# Designing a minibinder against a Bacillus PAS fold-4 domain protein

The target is a PAS fold-4 domain-containing protein from an unclassified Bacillus.

Target sequence: MMTLVSNSNLSLNKENQLINHVDLHEVFNNMAEGCYYLNSKMEFVFINKAAEAMIEKPKKELIGVCMWNALPNYVNTDVYHYYNKAYNEQKIQSFETITEYSLIPYEIKVIPDQNGILAIFSNISER

Starting binder: MSAEEARRRVEEYQRLLEEAGGPGSPYYAILRAIIEMYGPNLTVEQVKELIRQVKELEEEEAQ

In silico complex, binder last:
Amino acid sequence: MMTLVSNSNLSLNKENQLINHVDLHEVFNNMAEGCYYLNSKMEFVFINKAAEAMIEKPKKELIGVCMWNALPNYVNTDVYHYYNKAYNEQKIQSFETITEYSLIPYEIKVIPDQNGILAIFSNISER
Amino acid sequence: MSAEEARRRVEEYQRLLEEAGGPGSPYYAILRAIIEMYGPNLTVEQVKELIRQVKELEEEEAQ
């Protein structure tokens, strides 16, 4: 939310203010890409606003819940395969998928660490 | 900025993050994602400030 709309010398627009001031949670929640982190039990630890919109569930329904219980339709998909492969092999995975109802193509990058996996979603319709 | 220069900048910031903290916190993963996607648009000062914020949040959880 823009809080100031005066001139550029005294009151920077939103983009300029972000260049000179950074807040971890603000940047995470304003990313265009959907992003979330799953622990070793595949439970949601945190999720940004773009990912909430893509999943169509608020984070309060997801945090602490195993992804395969919260989103059971993904269990028999490439998402399940590559998430488990990334974590079990401790190797970055990248794959493309298409949502069933909107046919929007996404690239998902899965970056494991010893405690879980980070998933980053990029809309690739413009490729 | 060339794609090669952008990639080097991201790699430099990822190394800075790795040197500043261990791989022990989900906040570390948040900053890793930000650098991966927006690193070329960040200055060194912005990255250092984000690292400071991660450490502060890690300290709060340890208490």

All structures and binding effects described here come from computation rather than measurement.

## Trial 1: Y38V

Binder Y38, in helix 2, rests against target M31 and hydrogen-bonds to target E33 and the backbone of A32. How does valine compare with the template, the best design so far, which here is the starting binder?

Prediction: Y38V ranks about the same, and the template stays. Valine only grazes target V27 and M31, while binder I34 gains contact with M31. The tyrosine's hydrogen bonds appear dispensable.

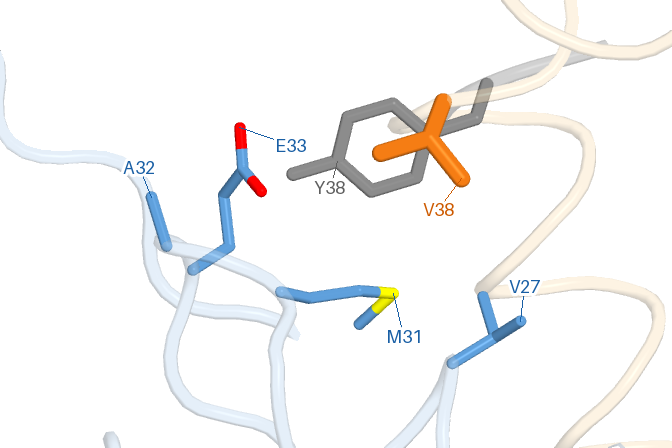
Y38V beside target V27, M31, A32 and E33, with the old side chain gray, the new one orange and the target's residues blue. Dashes in these pictures mark polar contacts in a single prediction; some don't hold up in repeat predictions, and the text doesn't count them.

## Trial 2: Q53A

Binder Q53, in helix 3, hydrogen-bonds to the backbone of target V22 and L24 and leans on D23. What follows from trimming it to alanine?

Prediction: The change is predicted to diminish binding sharply and is dropped. Alanine merely brushes target N20, and the binder shifts, pulling its P26 away from target Y37 and V45. The lost hydrogen bonds probably help hold it in register.

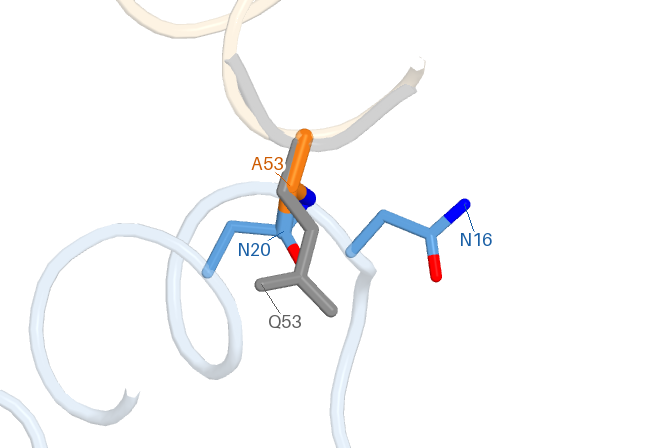
Q53A near target N16 and N20, with the old binder laid onto the new pose.

## Trial 3: L50V

Binder L50, also in helix 3, makes hydrophobic contact with target V22 and L24. How does the shorter valine fare?

Prediction: L50V ranks far worse and is set aside. The binder moves, leaving valine against target I19 and L24, and binder I30 loses its contact with L24. Leucine's length may be needed to reach V22 and L24 together.

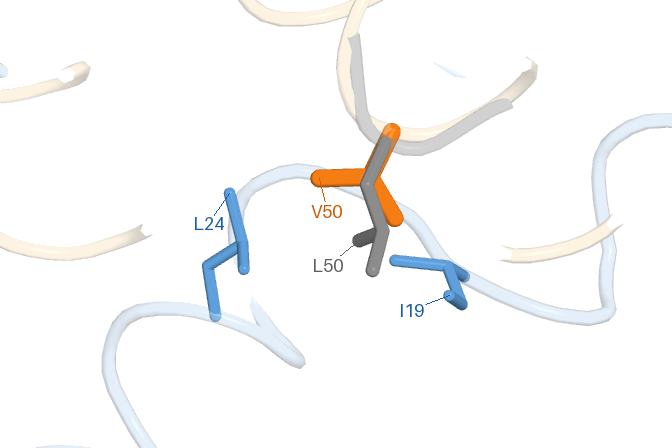
L50V with target I19 and L24, the old binder superposed on the new pose.

## Trial 4: Q53I

The template's Q53 bonds to the target backbone at V22 and L24. What happens with hydrophobic isoleucine there?

Prediction: The variant is predicted to bind much more weakly and is discarded. Isoleucine only skims target N20, and the binder again slips. More bulk than alanine does not help, which suggests that the missing ingredient is glutamine's hydrogen-bonding amide.

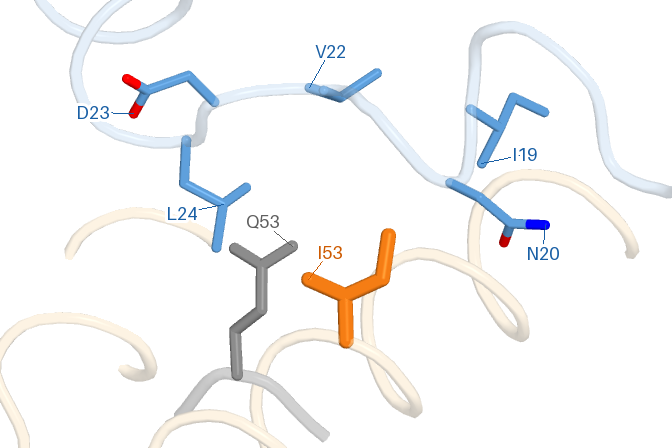
Q53I among target I19, N20, V22, D23 and L24.

## Trial 5: E49F

Binder E49, in helix 3, lies against target V22. What does an aromatic ring do beside this hydrophobic residue?

Prediction: E49F is far inferior by the score, so glutamate stays. Phenylalanine still meets target V22, and binder Y27 and E36 even gain contacts with target L24 and K109, respectively. The contacts do not explain the result.

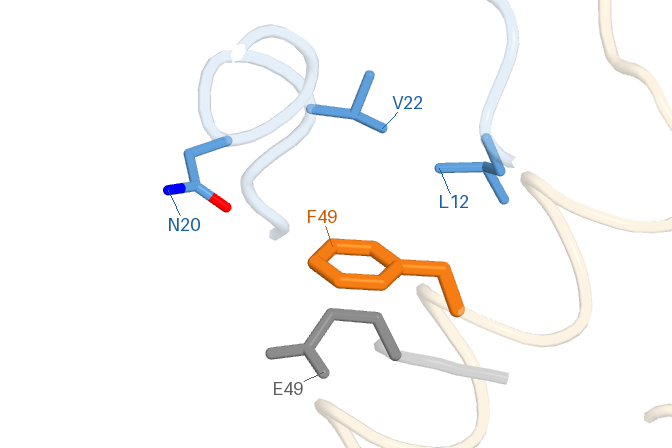
E49F near target L12, N20 and V22.

## Trial 6: E36K+Y38R+L50M+V54I

Binder E36 forms a salt bridge with target K109, and binder Y38 engages target M31, A32 and E33. In helix 3, L50 touches target V22 and L24, and V54 touches L24. What comes of changing all four?

Prediction: The combination ranks far worse and is rejected. No reliable binding arrangement emerges, so new contacts cannot be read. Placing lysine opposite target K109 could turn attraction into repulsion, but no single change can be blamed.

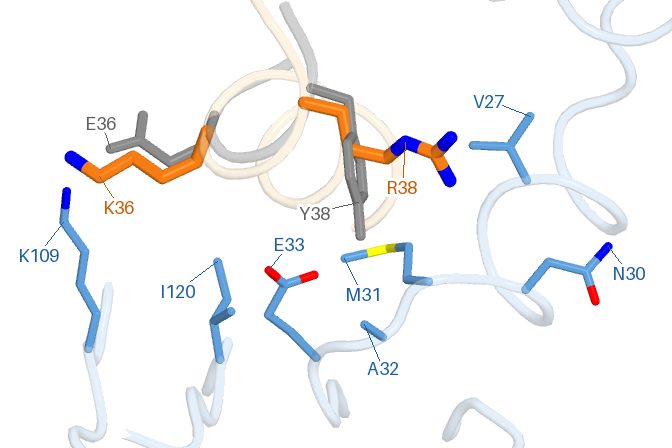
Y38R and E36K near target M31, A32, E33 and K109, with the variant laid onto the earlier design's pose.

## Trial 7: L57V

Binder L57, farther along helix 3, makes only glancing contact with target L24 and H25. What is the effect of valine?

Prediction: L57V is predicted to destabilize the complex and is not kept. Valine has no consistent contact with the target. It may be too short to reach, and its branching near the backbone also suits a helix less well.

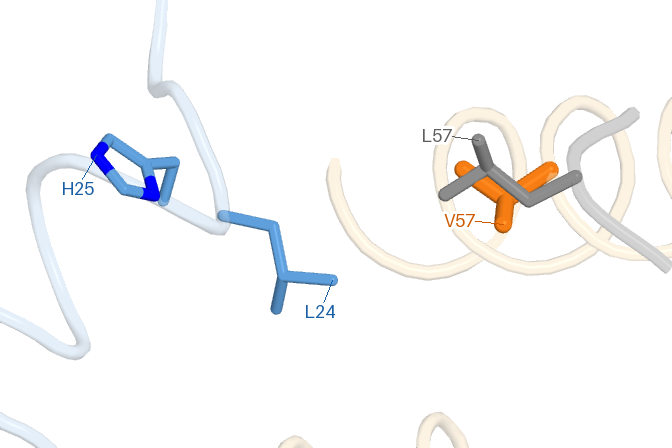
L57V opposite target L24 and H25.

## Trial 8: L50A

The template's L50 spans target V22 and L24. How does alanine compare?

Prediction: Binding is predicted to be much weaker, and leucine remains. Alanine hardly reaches target L24, and the binder repositions, separating its P26 from target Y37 and V45. As with valine, a smaller side chain seems unable to fill this spot.

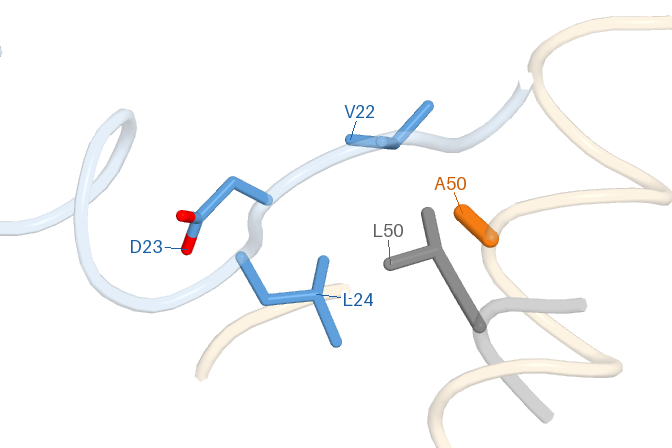
L50A beside target V22, D23 and L24.

## Trial 9: Q53Y

Binder Q53 meets the target backbone at V22 and L24 through its amide. What about tyrosine, a larger residue with a hydroxyl group?

Prediction: Q53Y ranks far worse and is dropped. The ring settles against target H21 and L24 without the backbone hydrogen bonds. The binder shifts, and its A33 leaves target L118 and I120. Small, branched and aromatic replacements all lose those bonds, so glutamine's geometry probably matters.

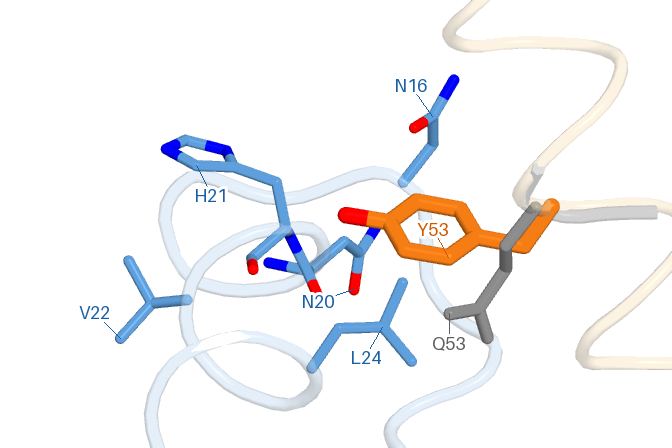
Q53Y near target H21, V22 and L24, with the old binder overlaid on the new pose.

## Trial 10: I30M

Binder I30, in helix 2, sits against a hydrophobic patch formed by target L24, F28 and F46. How does methionine do there?

Prediction: I30M is predicted to boost binding and becomes the template. Methionine keeps those partners and adds target H25, while binder P23, Y27 and E36 gain contacts with target D113, L24 and K109, respectively. A longer, flexible side chain likely fills the patch more fully.

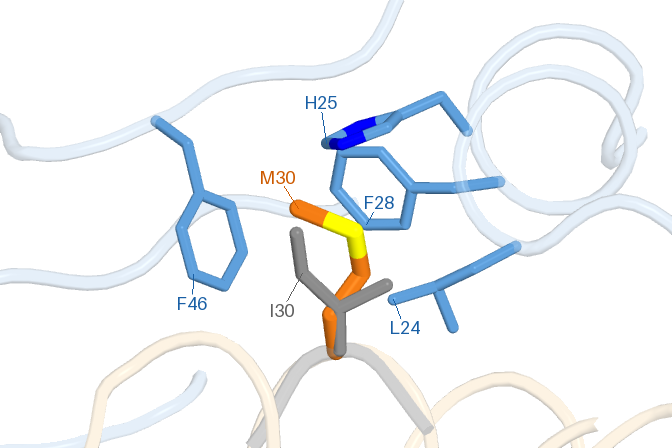
I30M among target L24, H25, F28 and F46.

## Trial 11: P26F

Binder P26, early in helix 2, lies on target strand residues Y37, V45 and F46. What does phenylalanine make of this surface?

Prediction: The ranking is essentially unchanged, and proline stays. Phenylalanine touches the same residues, while binder P23 loses contact with target D113. The site seems to accept a larger hydrophobic group without rewarding it.

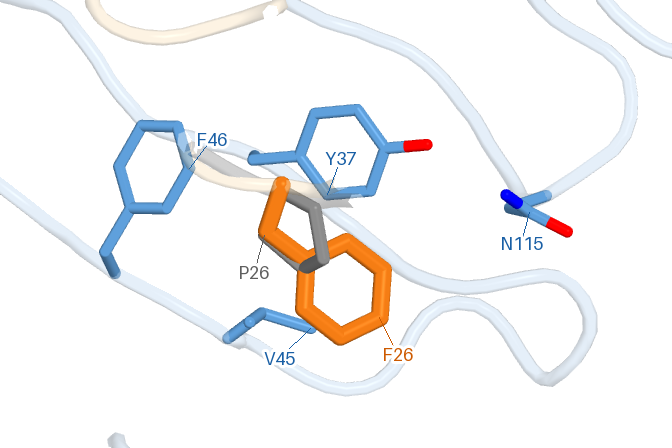
P26F with target Y37, V45, F46 and N115.

## Trial 12: Y38A+Q46Y+Q53K+L57S

In the template, binder Y38 engages target M31, A32 and E33. Binder Q46 hydrogen-bonds to the target backbone at I19, and Q53 does so at V22 and L24. Binder L57 grazes target L24 and H25. How do four changes fare together?

Prediction: The set is predicted to destabilize the complex greatly and is discarded. The binder shifts. Its Y46 rests on target V22, A38 and K53 only brush target M31 and V22, respectively, and S57 has no lasting contact. Losing Q53 is a plausible cause, given the earlier trials, but is not isolated here.

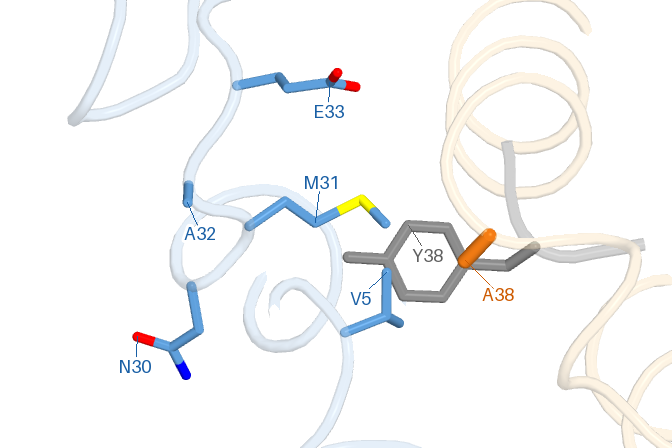
Y38A near target N30, M31, A32 and E33.

## Trial 13: G24E

Binder G24, in the loop before helix 2, lightly touches target N115. What does a charged side chain do here?

Prediction: G24E is level by the score and is not adopted. Glutamate only skims target Q114 and N115, and a few contacts elsewhere disappear, including binder A29 with target L118. The new side chain probably faces mostly solvent.

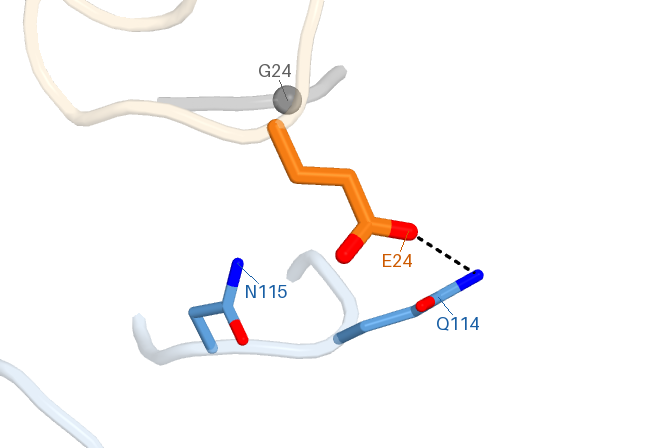
G24E beside target Q114 and N115.

## Trial 14: M37V

Binder M37, in helix 2, contacts target M31, E33 and I120. How does the more compact valine rank?

Prediction: About the same, so methionine is retained. Valine keeps target M31 and E33 but loses I120. Other contacts are traded, with binder A29 giving up target L118 for F46, and the gains may offset the losses.

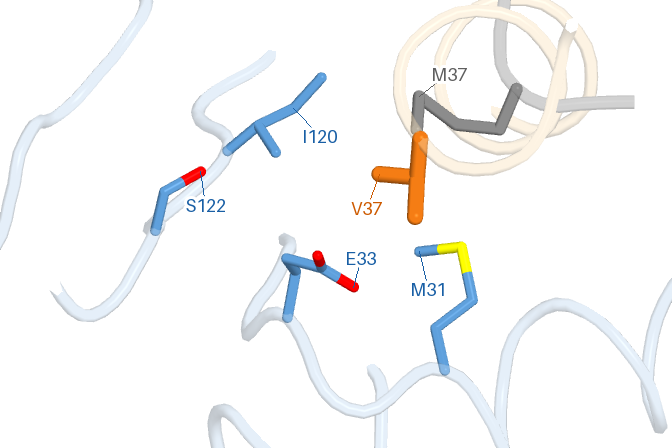
M37V with target M31, E33, I120 and S122.

## Trial 15: R32Y

Binder R32, in helix 2, lies against target I111 on a strand. What happens when tyrosine takes its place?

Prediction: The variant is predicted to bind more tightly and becomes the template, carrying I30M with it. Tyrosine also contacts I111, and binder I34 and Y38 gain target M31 and V27, respectively, although some other contacts are lost. An uncharged ring plausibly covers the hydrophobic isoleucine better than arginine does.

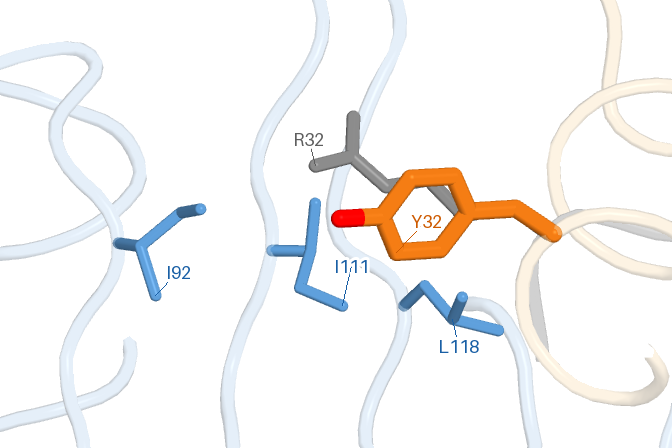
R32Y near target I92, I111 and L118.

## Trial 16: P23S

Binder P23, in the loop before helix 2, just reaches target D113. What difference does serine make?

Prediction: Binding is predicted to hold steady, and the template stands. Serine's contact with D113 is equally faint, so this position probably contributes little.

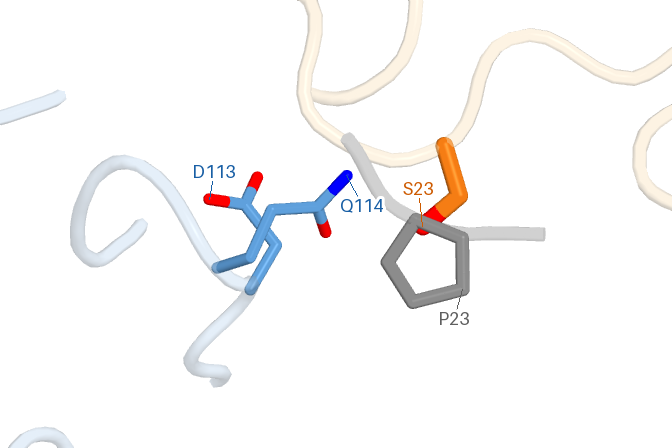
P23S beside target D113 and Q114.

## Trial 17: P23S+Y27A+Y38V+L57E

Binder P23 brushes target D113, binder Y27 and L57 both graze target L24 and H25, and binder Y38 now rests on target V27. What is the joint effect of these changes?

Prediction: The combination is superior by the score, and all four changes enter the template. Binder E57 leans on target H25 and hydrogen-bonds to it, while binder Q53 gains side-chain contact with target L24. Binder V38 meets target M31, S23 skims target Q114, and A27 has no regular partner.

The bond to H25 is an appealing explanation, since P23S and Y38V were each neutral alone on earlier templates. However, neither L57E nor Y27A is tested separately, so the gain belongs to the set.

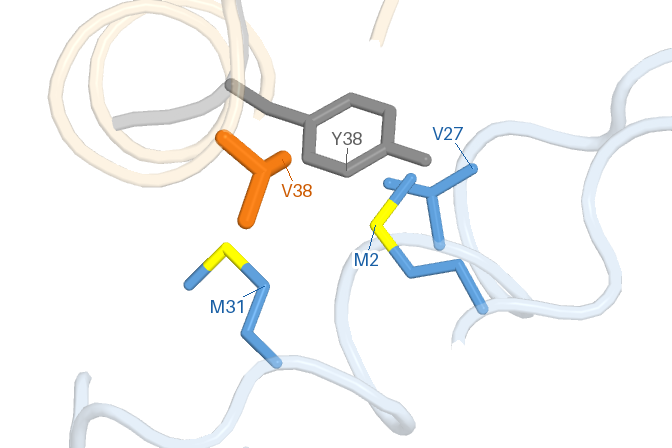
Y38V near target M2, V27 and M31.

## Trial 18: E60A

Binder E60, near the end of helix 3, has no persistent contact with the target. How does alanine compare?

Prediction: E60A ranks about the same and is not carried forward. Alanine makes no lasting contact either, as fits a position outside the interface.

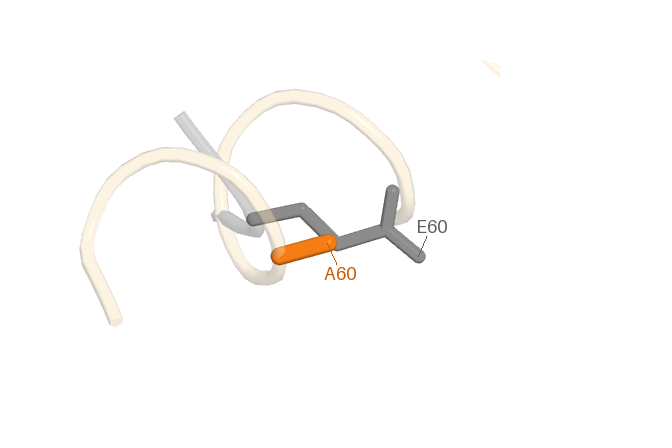
E60A, with no target residue close enough to be drawn.

## The resulting design

The best design comes from trial 17 and carries P23S+Y27A+I30M+R32Y+Y38V+L57E. It ranks far better than the starting binder, and its interface is predicted with confidence.

Final binder: MSAEEARRRVEEYQRLLEEAGGSGSPAYAMLYAIIEMVGPNLTVEQVKELIRQVKEEEEEEAQ

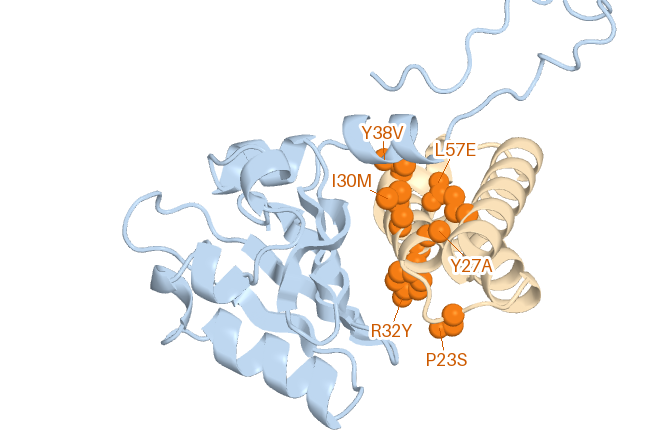
The whole final complex, with the target pale blue, the binder pale orange and the side chains that differ from the start shown as orange spheres.

## What the predictions favor against this target

The predictions favor a largely hydrophobic face on binder helix 2. Methionine is preferred to isoleucine at position 30, against target L24, H25, F28 and F46, and tyrosine to arginine at position 32, against target I111. The small binder residues A29 and A33 lie close to the target's strands, while binder L31 and I34 cover target L24, V27, F28 and M31. Binder E36 supplies a negative charge opposite target K109, though its value is not tested alone.

On helix 3, they favor glutamine at 53 to bond with the backbone of target V22 and L24, and a full-length leucine at 50 to cover those residues' side chains. Glutamate at 57 offers a hydrogen bond to target H25, with support only from a combined change. Binder positions 23, 24, 26, 37, 38 and 60 tolerate the single changes tried.

The changes to avoid are replacing Q53, shrinking L50, and putting phenylalanine at 49 or valine at 57. All lie on helix 3 facing target residues 22 to 25, where predicted binding is most sensitive.